# Reshaping a nanobody against a RelE/ParE toxin

A tryptophan sits on one helix of our target, a type II toxin-antitoxin system RelE/ParE family toxin, offering a binder a broad, greasy ring. The site also takes in a helix carrying two aspartates and two histidines.

Target sequence: MVLTLIKAPQAEADLIDIWLYVAEDQPVNADRLLDQLHEAAHLIAETPKMGVIRPSLGSDIRSFPVGNYILYYRIKSETLELVRVLSASRDVDSLNWWV

Starting nanobody: QVQLQESGGGLVQPGGSLRLSCAASGFTLSRRTMGWFRQAPGKEREFVAASISIINYTNYADSVKGRFTISTDNAKNTVYLQMNSLNSGDTAVYYCAAAKYIRLSAYRPSNYAYWGQGTQVTVSS

Predicted starting complex, target first:
């Protein structure tokens, strides 16, 4: 069963920030990157347990790497909630995951 | 849920002007690629104009450059199409559209996930 993908407001903001950052120099590459990130999120919605469990970040948080970025998500009953999309170098333990 | 509602269409004489409005709900339009398309009877839906408000980007089909202007009112979450110097070739149903997410490539209908129901513009002598 394929879960319905939902993007949390902060994940939407993360994706916009990534696009803006890349589009400054490489607009075509920015479009491609967002396509890749969204394609990965949809693939995760088909196989939600493929990401790595991240207990230190909170209950039910999982992560999945895509290039230099990591998708952070939760599995809910009929939805896959994309919570954050961050650079792989980001210190995620300092962020607030309780929403 | 995302909804788009066009308004402002009607009957106008050649050389006249109209302003179309597209009110958006369920998302913040300033952070998405927004487009206007049109479809005349018996023809495929064609690109008219697109904007990305957050970066002040606009793009126009060659057939409307200099006559049409796309703009946004972010406080009202509304995109506009000001149409001047109208001619019979502009007669069509005009559609407002929003992309799934921000992108620069904006001229294909397949880049857009959400569509309004359309508003008729008729230019008659």
């Amino acid at each position: 069963m394929v879960l319905t993908l939902i993007k949390a407001p902060q994940a939407e903001a993360d994706l916009i920030d990534i696009w803006l950052y890349v589009a400054e120099d490489q607009p075509v590459n920015a479009d491609r990157l967002l396509d890749q990130l969204h394609e990965a999120a949809h693939l995760i919605a088909e196989t939600p347990k493929m990401g790595v469990i991240r207990p230190s970040l909170g209950s039910d948080i999982r992560s999945f790497p895509v290039g230099n970025y990591i998708l952070y998500y939760r599995i809910k009953s009929e939805t896959l909630e994309l919570v954050r999309v961050l650079s792989a170098s980001r210190d995620v333990d300092s962020l607030n995951w309780w929403v | 849920q995302v909804q788009l509602q066009e308004s402002g269409g009607g009957l106008v004489q050649p050389g006249g002007s109209l302003r179309l409005s597209c009110a958006a709900s369920g998302f913040t339009l300033s952070r998405r690629t927004m487009g206007w398309f049109r479809q005349a009877p018996g023809k495929e839906r064609e690109f008219v104009a697109a904007s990305i408000s957050i970066i002040n980007y606009t793009n126009y089909a060659d057939s409307v450059k200099g006559r049409f202007t796309i703009s946004t009112d972010n406080a009202k979450n509304t995109v506009y199409l000001q149409m001047n110097s109208l001619n019979s070739g502009d007669t069509a149903v005009y559609y407002c559209a929003a992309a799934k997410y921000i992108r620069l490539s904006a001229y294909r209908p397949s880049n857009y996930a959400y569509w309004g129901q359309g508003t008729q513009v008729t230019v008659s002598s």

Numbering runs sequentially along each chain, with no antibody scheme. At the start, binder Ile52, Ile55 and Ile102 gather around that tryptophan, target Trp19, while the nanobody's third binding loop, CDR3, engages target Asp31 and Asp35.

All structures and binding effects here are computed predictions, with nothing measured at the bench.

## 1. Serine 30 to arginine

Is this mutant predicted to retain, exceed or fall short of the starting design's binding?

Result: It exceeds it, and becomes the running best.

Neither side chain steadily touches the target, so this CDR1 swap probably acts indirectly. Elsewhere, binder Arg31 gains a salt bridge to target Asp17, and binder Arg103 and Leu104 settle against target Asp31 and Trp19, respectively.

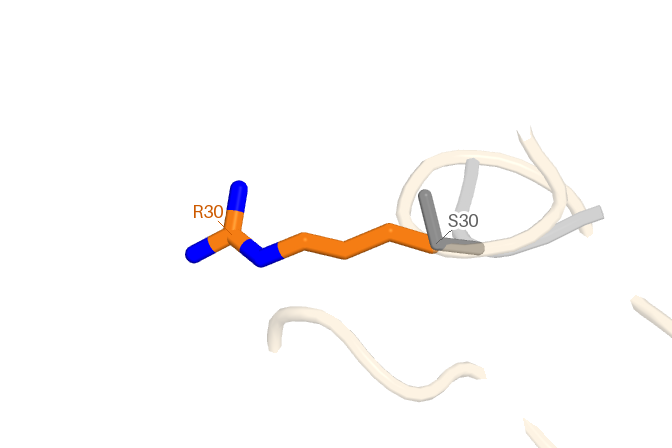
Serine 30 to arginine, with the old side chain gray and the new one orange; target residues, blue in these close-ups, are too distant to appear here. The close-ups each come from a single predicted structure, whose polar contacts are dashed; the text counts only contacts that most of the models share.

## 2. Serine 105 to arginine

Does this swap help predicted binding, hurt it or leave it alone?

Result: It helps, and is kept.

This CDR3 position still hydrogen-bonds through the backbone to target Asp31. Arginine's long stem also reaches target Val28, which may explain the gain.

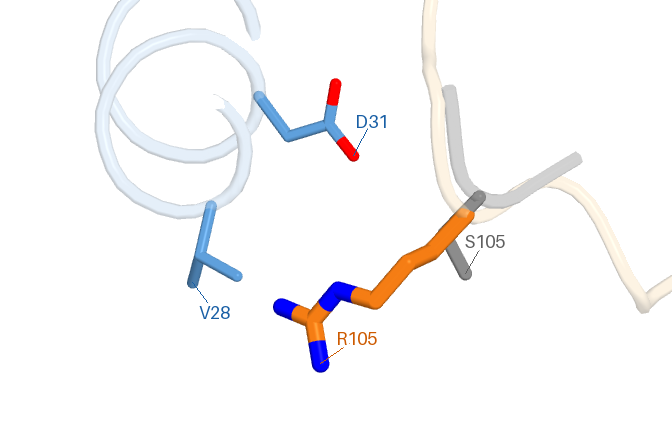
Serine 105 to arginine, beside target Val28 and Asp31.

## 3. Lysine 100 to glutamate

How does this charge reversal rate for modelled binding?

Result: Neutral, most likely. The running best stands.

Lysine only grazes target Lys7. Glutamate makes a backbone hydrogen bond there, lies against target His38 and His42, and hydrogen-bonds to His42. Binder Arg32 gains a salt bridge to target Glu12, though it also nears the like-charged Lys7.

Losses seem to offset this: binder Arg31, Ile52 and Ile54 let go of target Asp17, Trp19 and Leu20, respectively.

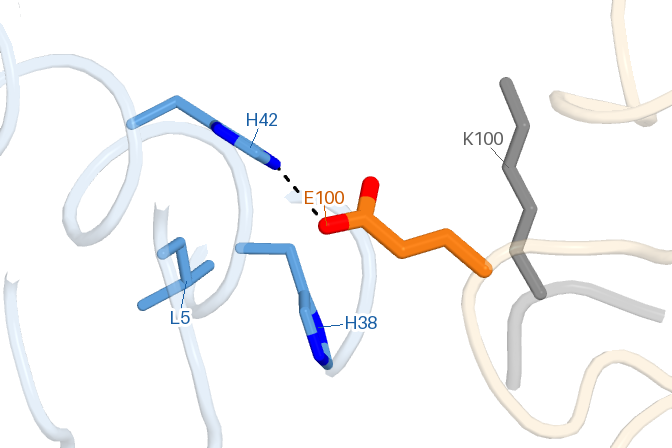
Lysine 100 to glutamate, with target Leu5, His38 and His42.

## 4. Tyrosine 107 to leucine

Is this mutant predicted to strengthen or weaken binding?

Result: Predicted to weaken it, so tyrosine stays.

Neither residue has a lasting target contact, yet binder Arg31 loses its salt bridge, and binder Tyr101 and Arg105 stop packing against target Asp35 and Val28. The ring may support CDR3's shape.

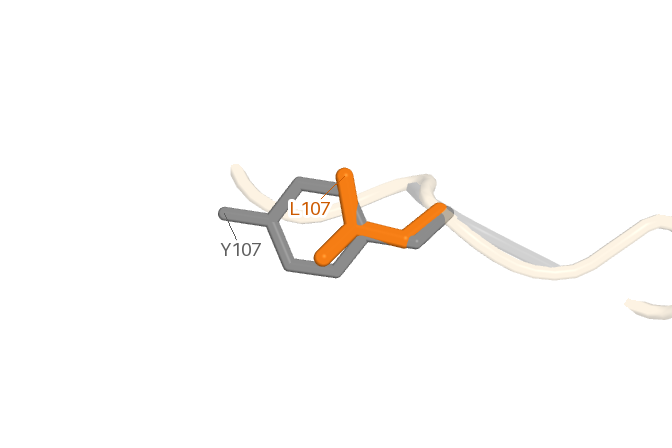
Tyrosine 107 to leucine, with no target residue near enough to draw.

## 5. Isoleucine 54 to alanine

Which is expected to bind more tightly, this mutant or the running best?

Result: The running best, by a wide margin.

This CDR2 isoleucine rests on target Leu20, which alanine's lone methyl no longer reaches. That hydrophobic contact appears important in this version of the binder.

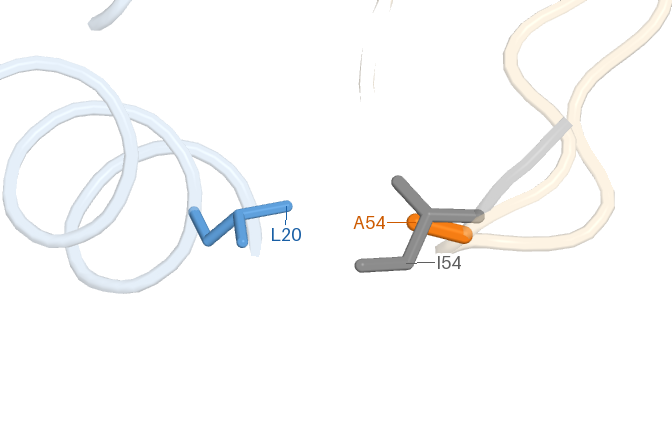
Isoleucine 54 to alanine, beside target Leu20.

## 6. Leucine 104 to asparagine

Does this mutant's computed binding match, exceed or fall short of the running best's?

Result: It falls far short.

Leucine nestles against target Trp19 and Pro27, with a backbone hydrogen bond to target Asp31. With asparagine, no reliable binding arrangement emerges. The two are similar in size, so the likely trouble is a polar amide on a greasy patch.

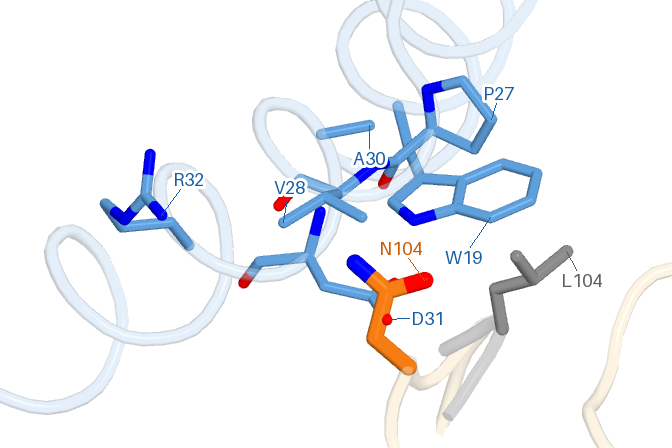
Leucine 104 to asparagine, overlaid on the earlier pose, with target Trp19, Pro27, Val28, Ala30, Asp31 and Arg32.

## 7. Swaps at 31, 54, 100 and 105

Take arginine 31 to asparagine, isoleucine 54 to alanine, lysine 100 to glutamate and arginine 105 to tyrosine. Is the set helpful, harmful or neutral for predicted binding?

Result: Helpful. All four enter the running best.

Binder Tyr105 covers target Pro27 as well as Val28 and keeps the backbone bond. Binder Glu100 again engages target Lys7, His38 and His42, and binder Arg32 pairs with target Glu12. Binder Asn31 still touches target Ile16 but gives up the salt bridge, while binder positions 52 and 54 lose their packing.

No single swap can take the credit. Alanine 54, so costly alone, may be tolerated because Glu100 already draws that position off target Leu20, as in mutant 3.

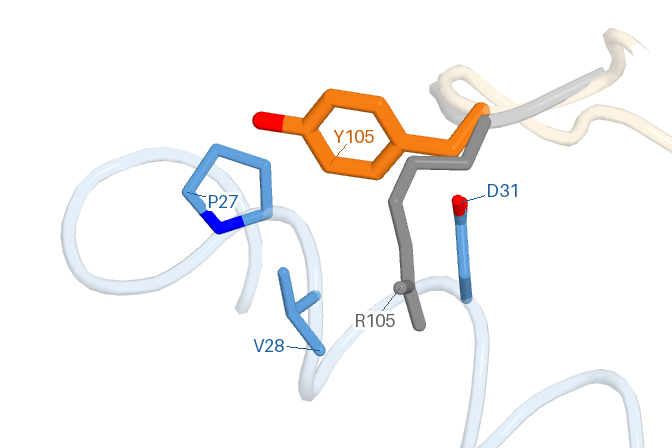
Arginine 105 to tyrosine, with target Pro27, Val28 and Asp31.

## 8. Tyrosine 105 to asparagine

How does this swap rate for computed binding?

Result: Harmful, most likely.

The backbone bond to target Asp31 survives, but the small amide leaves target Pro27 and Val28 uncovered. Binder Arg103 also loses a salt bridge to target Asp31.

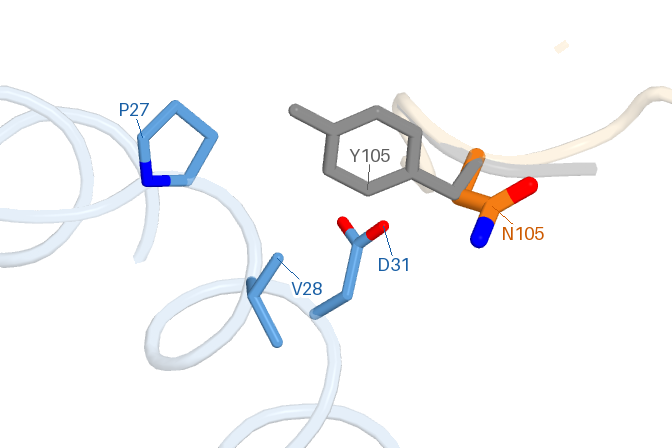
Tyrosine 105 to asparagine, with target Pro27, Val28 and Asp31.

## 9. Tyrosine 101 to glutamate

Should we expect stronger or weaker binding from this mutant?

Result: Far weaker, by prediction.

Tyrosine lies across target Leu34, Asp35 and His38 and hydrogen-bonds to Asp35. The mutant cannot be placed with confidence, plausibly because it removes the ring and puts one acid beside another.

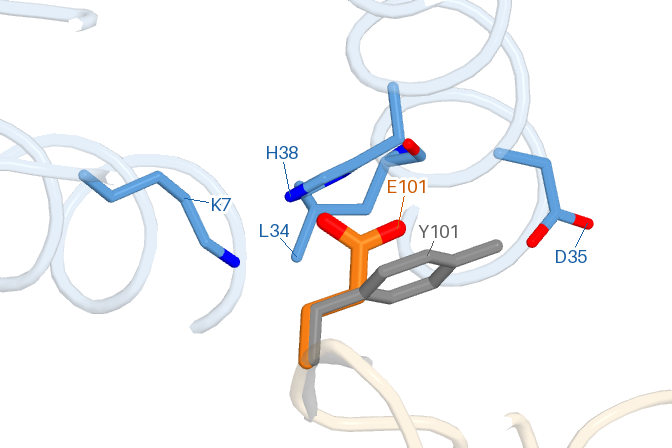
Tyrosine 101 to glutamate, overlaid on the earlier pose, with target Lys7, Leu34, Asp35 and His38.

## 10. Leucine 104 to phenylalanine

Which is modelled as the tighter binder, this mutant or the running best?

Result: Neither; they look equivalent, and leucine stays.

Phenylalanine meets the same target Trp19 and Pro27 and preserves the backbone bond. Hydrophobic character seems to matter more here than exact shape.

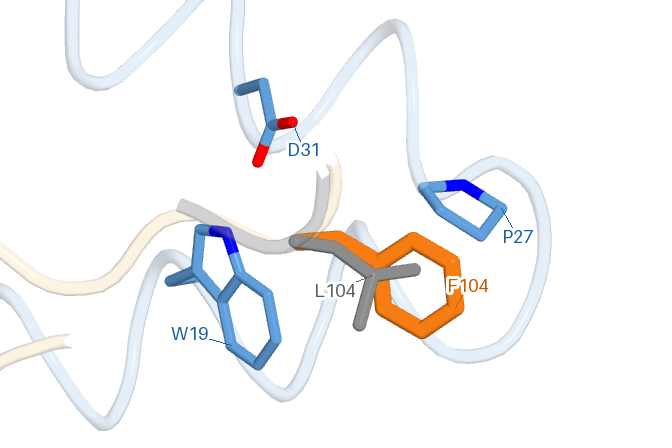
Leucine 104 to phenylalanine, with target Trp19, Pro27 and Asp31.

## 11. Swaps at 31, 103, 104 and 105

Combine asparagine 31 to glutamine, arginine 103 to proline, leucine 104 to phenylalanine and tyrosine 105 to aspartate. Does predicted binding hold, rise or fall?

Result: It falls a long way.

No dependable complex emerges, so blame is uncertain. Proline cannot form binder Arg103's salt bridges to target Asp31 and Asp35, and aspartate replaces a ring with negative charge near those acids. Phenylalanine was harmless alone.

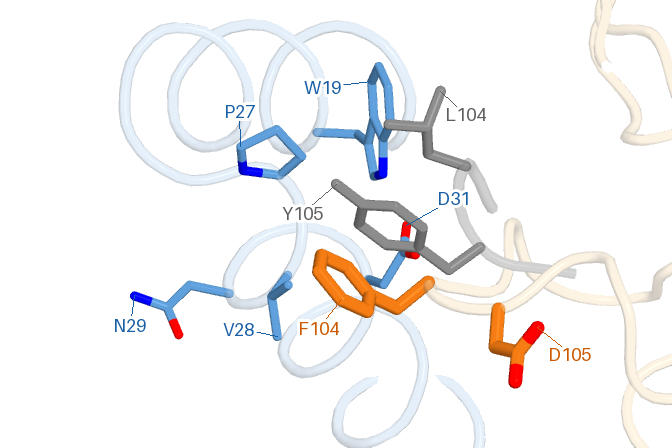
Leucine 104 to phenylalanine and tyrosine 105 to aspartate, overlaid on the earlier pose near target Trp19, Pro27, Val28 and Asp31.

## 12. Tyrosine 105 to phenylalanine

Does this swap help modelled binding, hurt it or prove neutral?

Result: Neutral, so tyrosine remains.

The ring still covers target Pro27 and Val28, and the backbone bond persists. Tyrosine's hydroxyl looks dispensable.

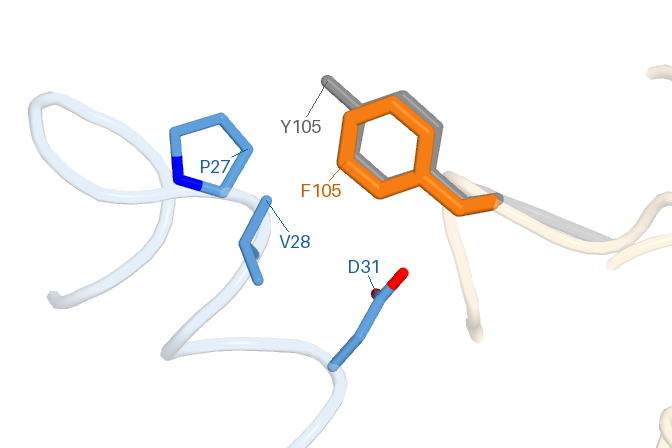
Tyrosine 105 to phenylalanine, with target Pro27, Val28 and Asp31.

## 13. Tyrosine 105 to glutamate

How should we rate this swap's predicted effect on binding?

Result: Harmful, most likely.

Like asparagine, glutamate keeps the backbone bond but loses target Pro27 and Val28, and binder Arg103's bridge to target Asp31 breaks. The resemblance suggests that lost packing matters more than added charge.

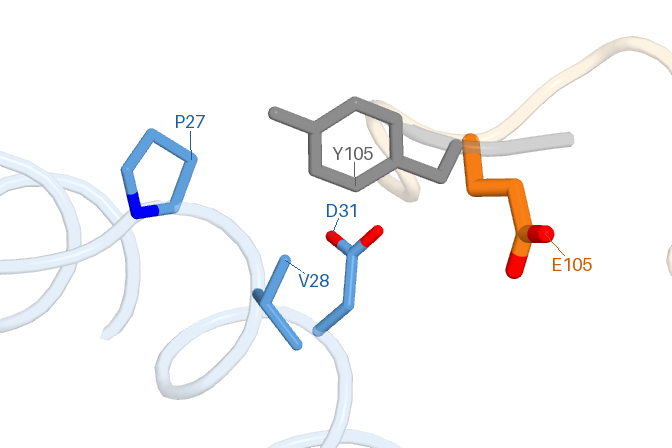
Tyrosine 105 to glutamate, with target Pro27, Val28 and Asp31.

## 14. Swaps at 32, 101, 102 and 105

Are arginine 32 to tyrosine, tyrosine 101 to arginine, isoleucine 102 to tyrosine and tyrosine 105 to arginine together predicted to strengthen or weaken binding?

Result: Predicted to weaken it greatly.

The mutant finds no convincing fit. It removes the binder's salt bridge to target Glu12, replaces two well-packed rings, and adds bulk where binder Ile102 meets target Ile16 and Trp19. Any of these could contribute.

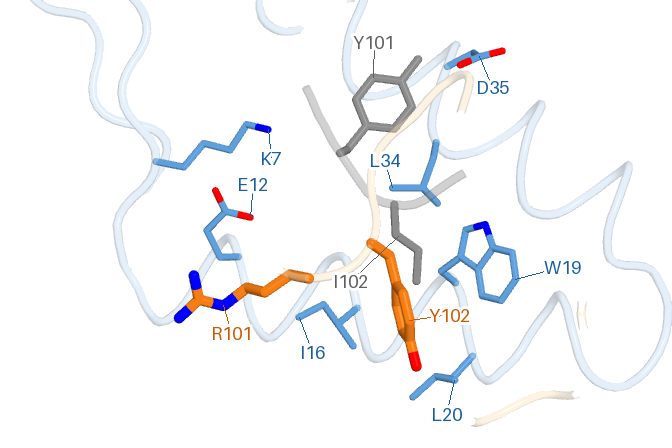
Isoleucine 102 to tyrosine and tyrosine 101 to arginine, with target residues including Ile16, Trp19, Leu34 and Asp35.

## 15. Swaps at 54, 100, 104 and 105

This mutant carries alanine 54 to isoleucine, glutamate 100 to tryptophan, leucine 104 to serine and tyrosine 105 to glutamate. Is it or the running best expected to bind more tightly?

Result: The running best, by far.

Binder Trp100 packs against and hydrogen-bonds to target His38 but loses target Lys7 and His42. Binder Ser104 adds a hydrogen bond to target Asp31 but leaves Trp19, and binder Glu105 only brushes target Val28. The bridge to target Glu12 also goes. New packing by binder Ile54 and Ile55, on target Ile16 and Leu20, apparently cannot compensate.

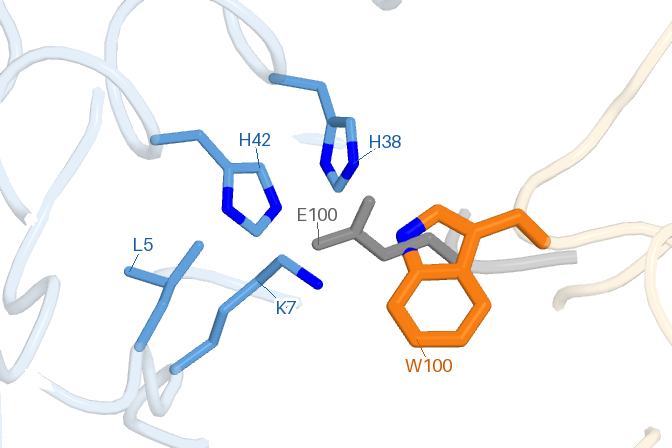
Glutamate 100 to tryptophan, with target Leu5, Lys7, His38 and His42.

## 16. Asparagine 31 to methionine

Is this mutant predicted to retain, exceed or fall short of the running best's binding?

Result: It retains it, and asparagine stays.

Methionine keeps target Ile16 and also reaches Leu20, while binder Arg32 no longer crowds target Lys7. Both changes look favorable, so the contacts don't explain the tie.

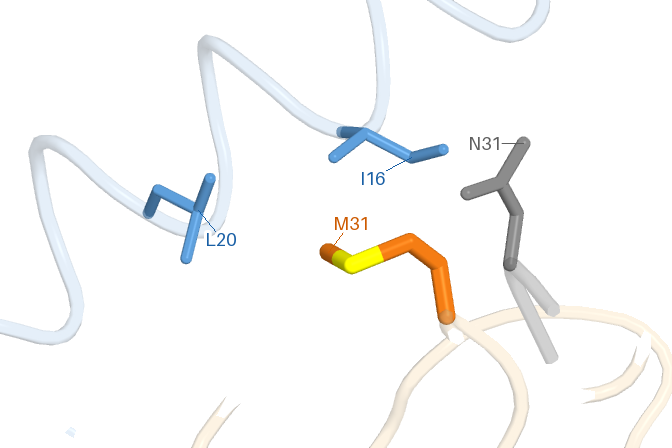
Asparagine 31 to methionine, with target Ile16 and Leu20.

## What this target wants

The overall best is mutant 7, predicted to bind far better than the start. It carries Arg30, Asn31, Ala54, Glu100 and Tyr105.

Final sequence: QVQLQESGGGLVQPGGSLRLSCAASGFTLRNRTMGWFRQAPGKEREFVAASISAINYTNYADSVKGRFTISTDNAKNTVYLQMNSLNSGDTAVYYCAAAEYIRLYAYRPSNYAYWGQGTQVTVSS

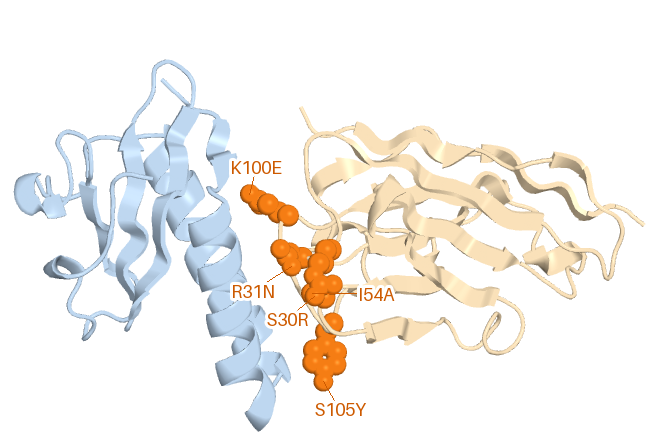
The final complex, with the target pale blue, the binder pale orange and side chains that differ from the start as orange spheres.

The predictions favor an interface carried by CDR3. They prefer leucine or phenylalanine at binder 104 against target Trp19 and Pro27, and an aromatic ring at 105 over target Pro27 and Val28, both with backbone bonds to target Asp31. At binder 101 they favor tyrosine, hydrogen-bonded to target Asp35.

Other preferences rest on contacts and combined swaps: isoleucine at binder 102 for target Trp19, arginine at 103 for the target's aspartates, glutamate at 100 for its histidines, and arginine at 32 for its Glu12.

The predictions argue against small polar residues at binder 104 or 105, acids at 101 or 105, and trimming binder Ile54 on its own. They also favor keeping binder Arg30 and Tyr107, although neither steadily touches the target.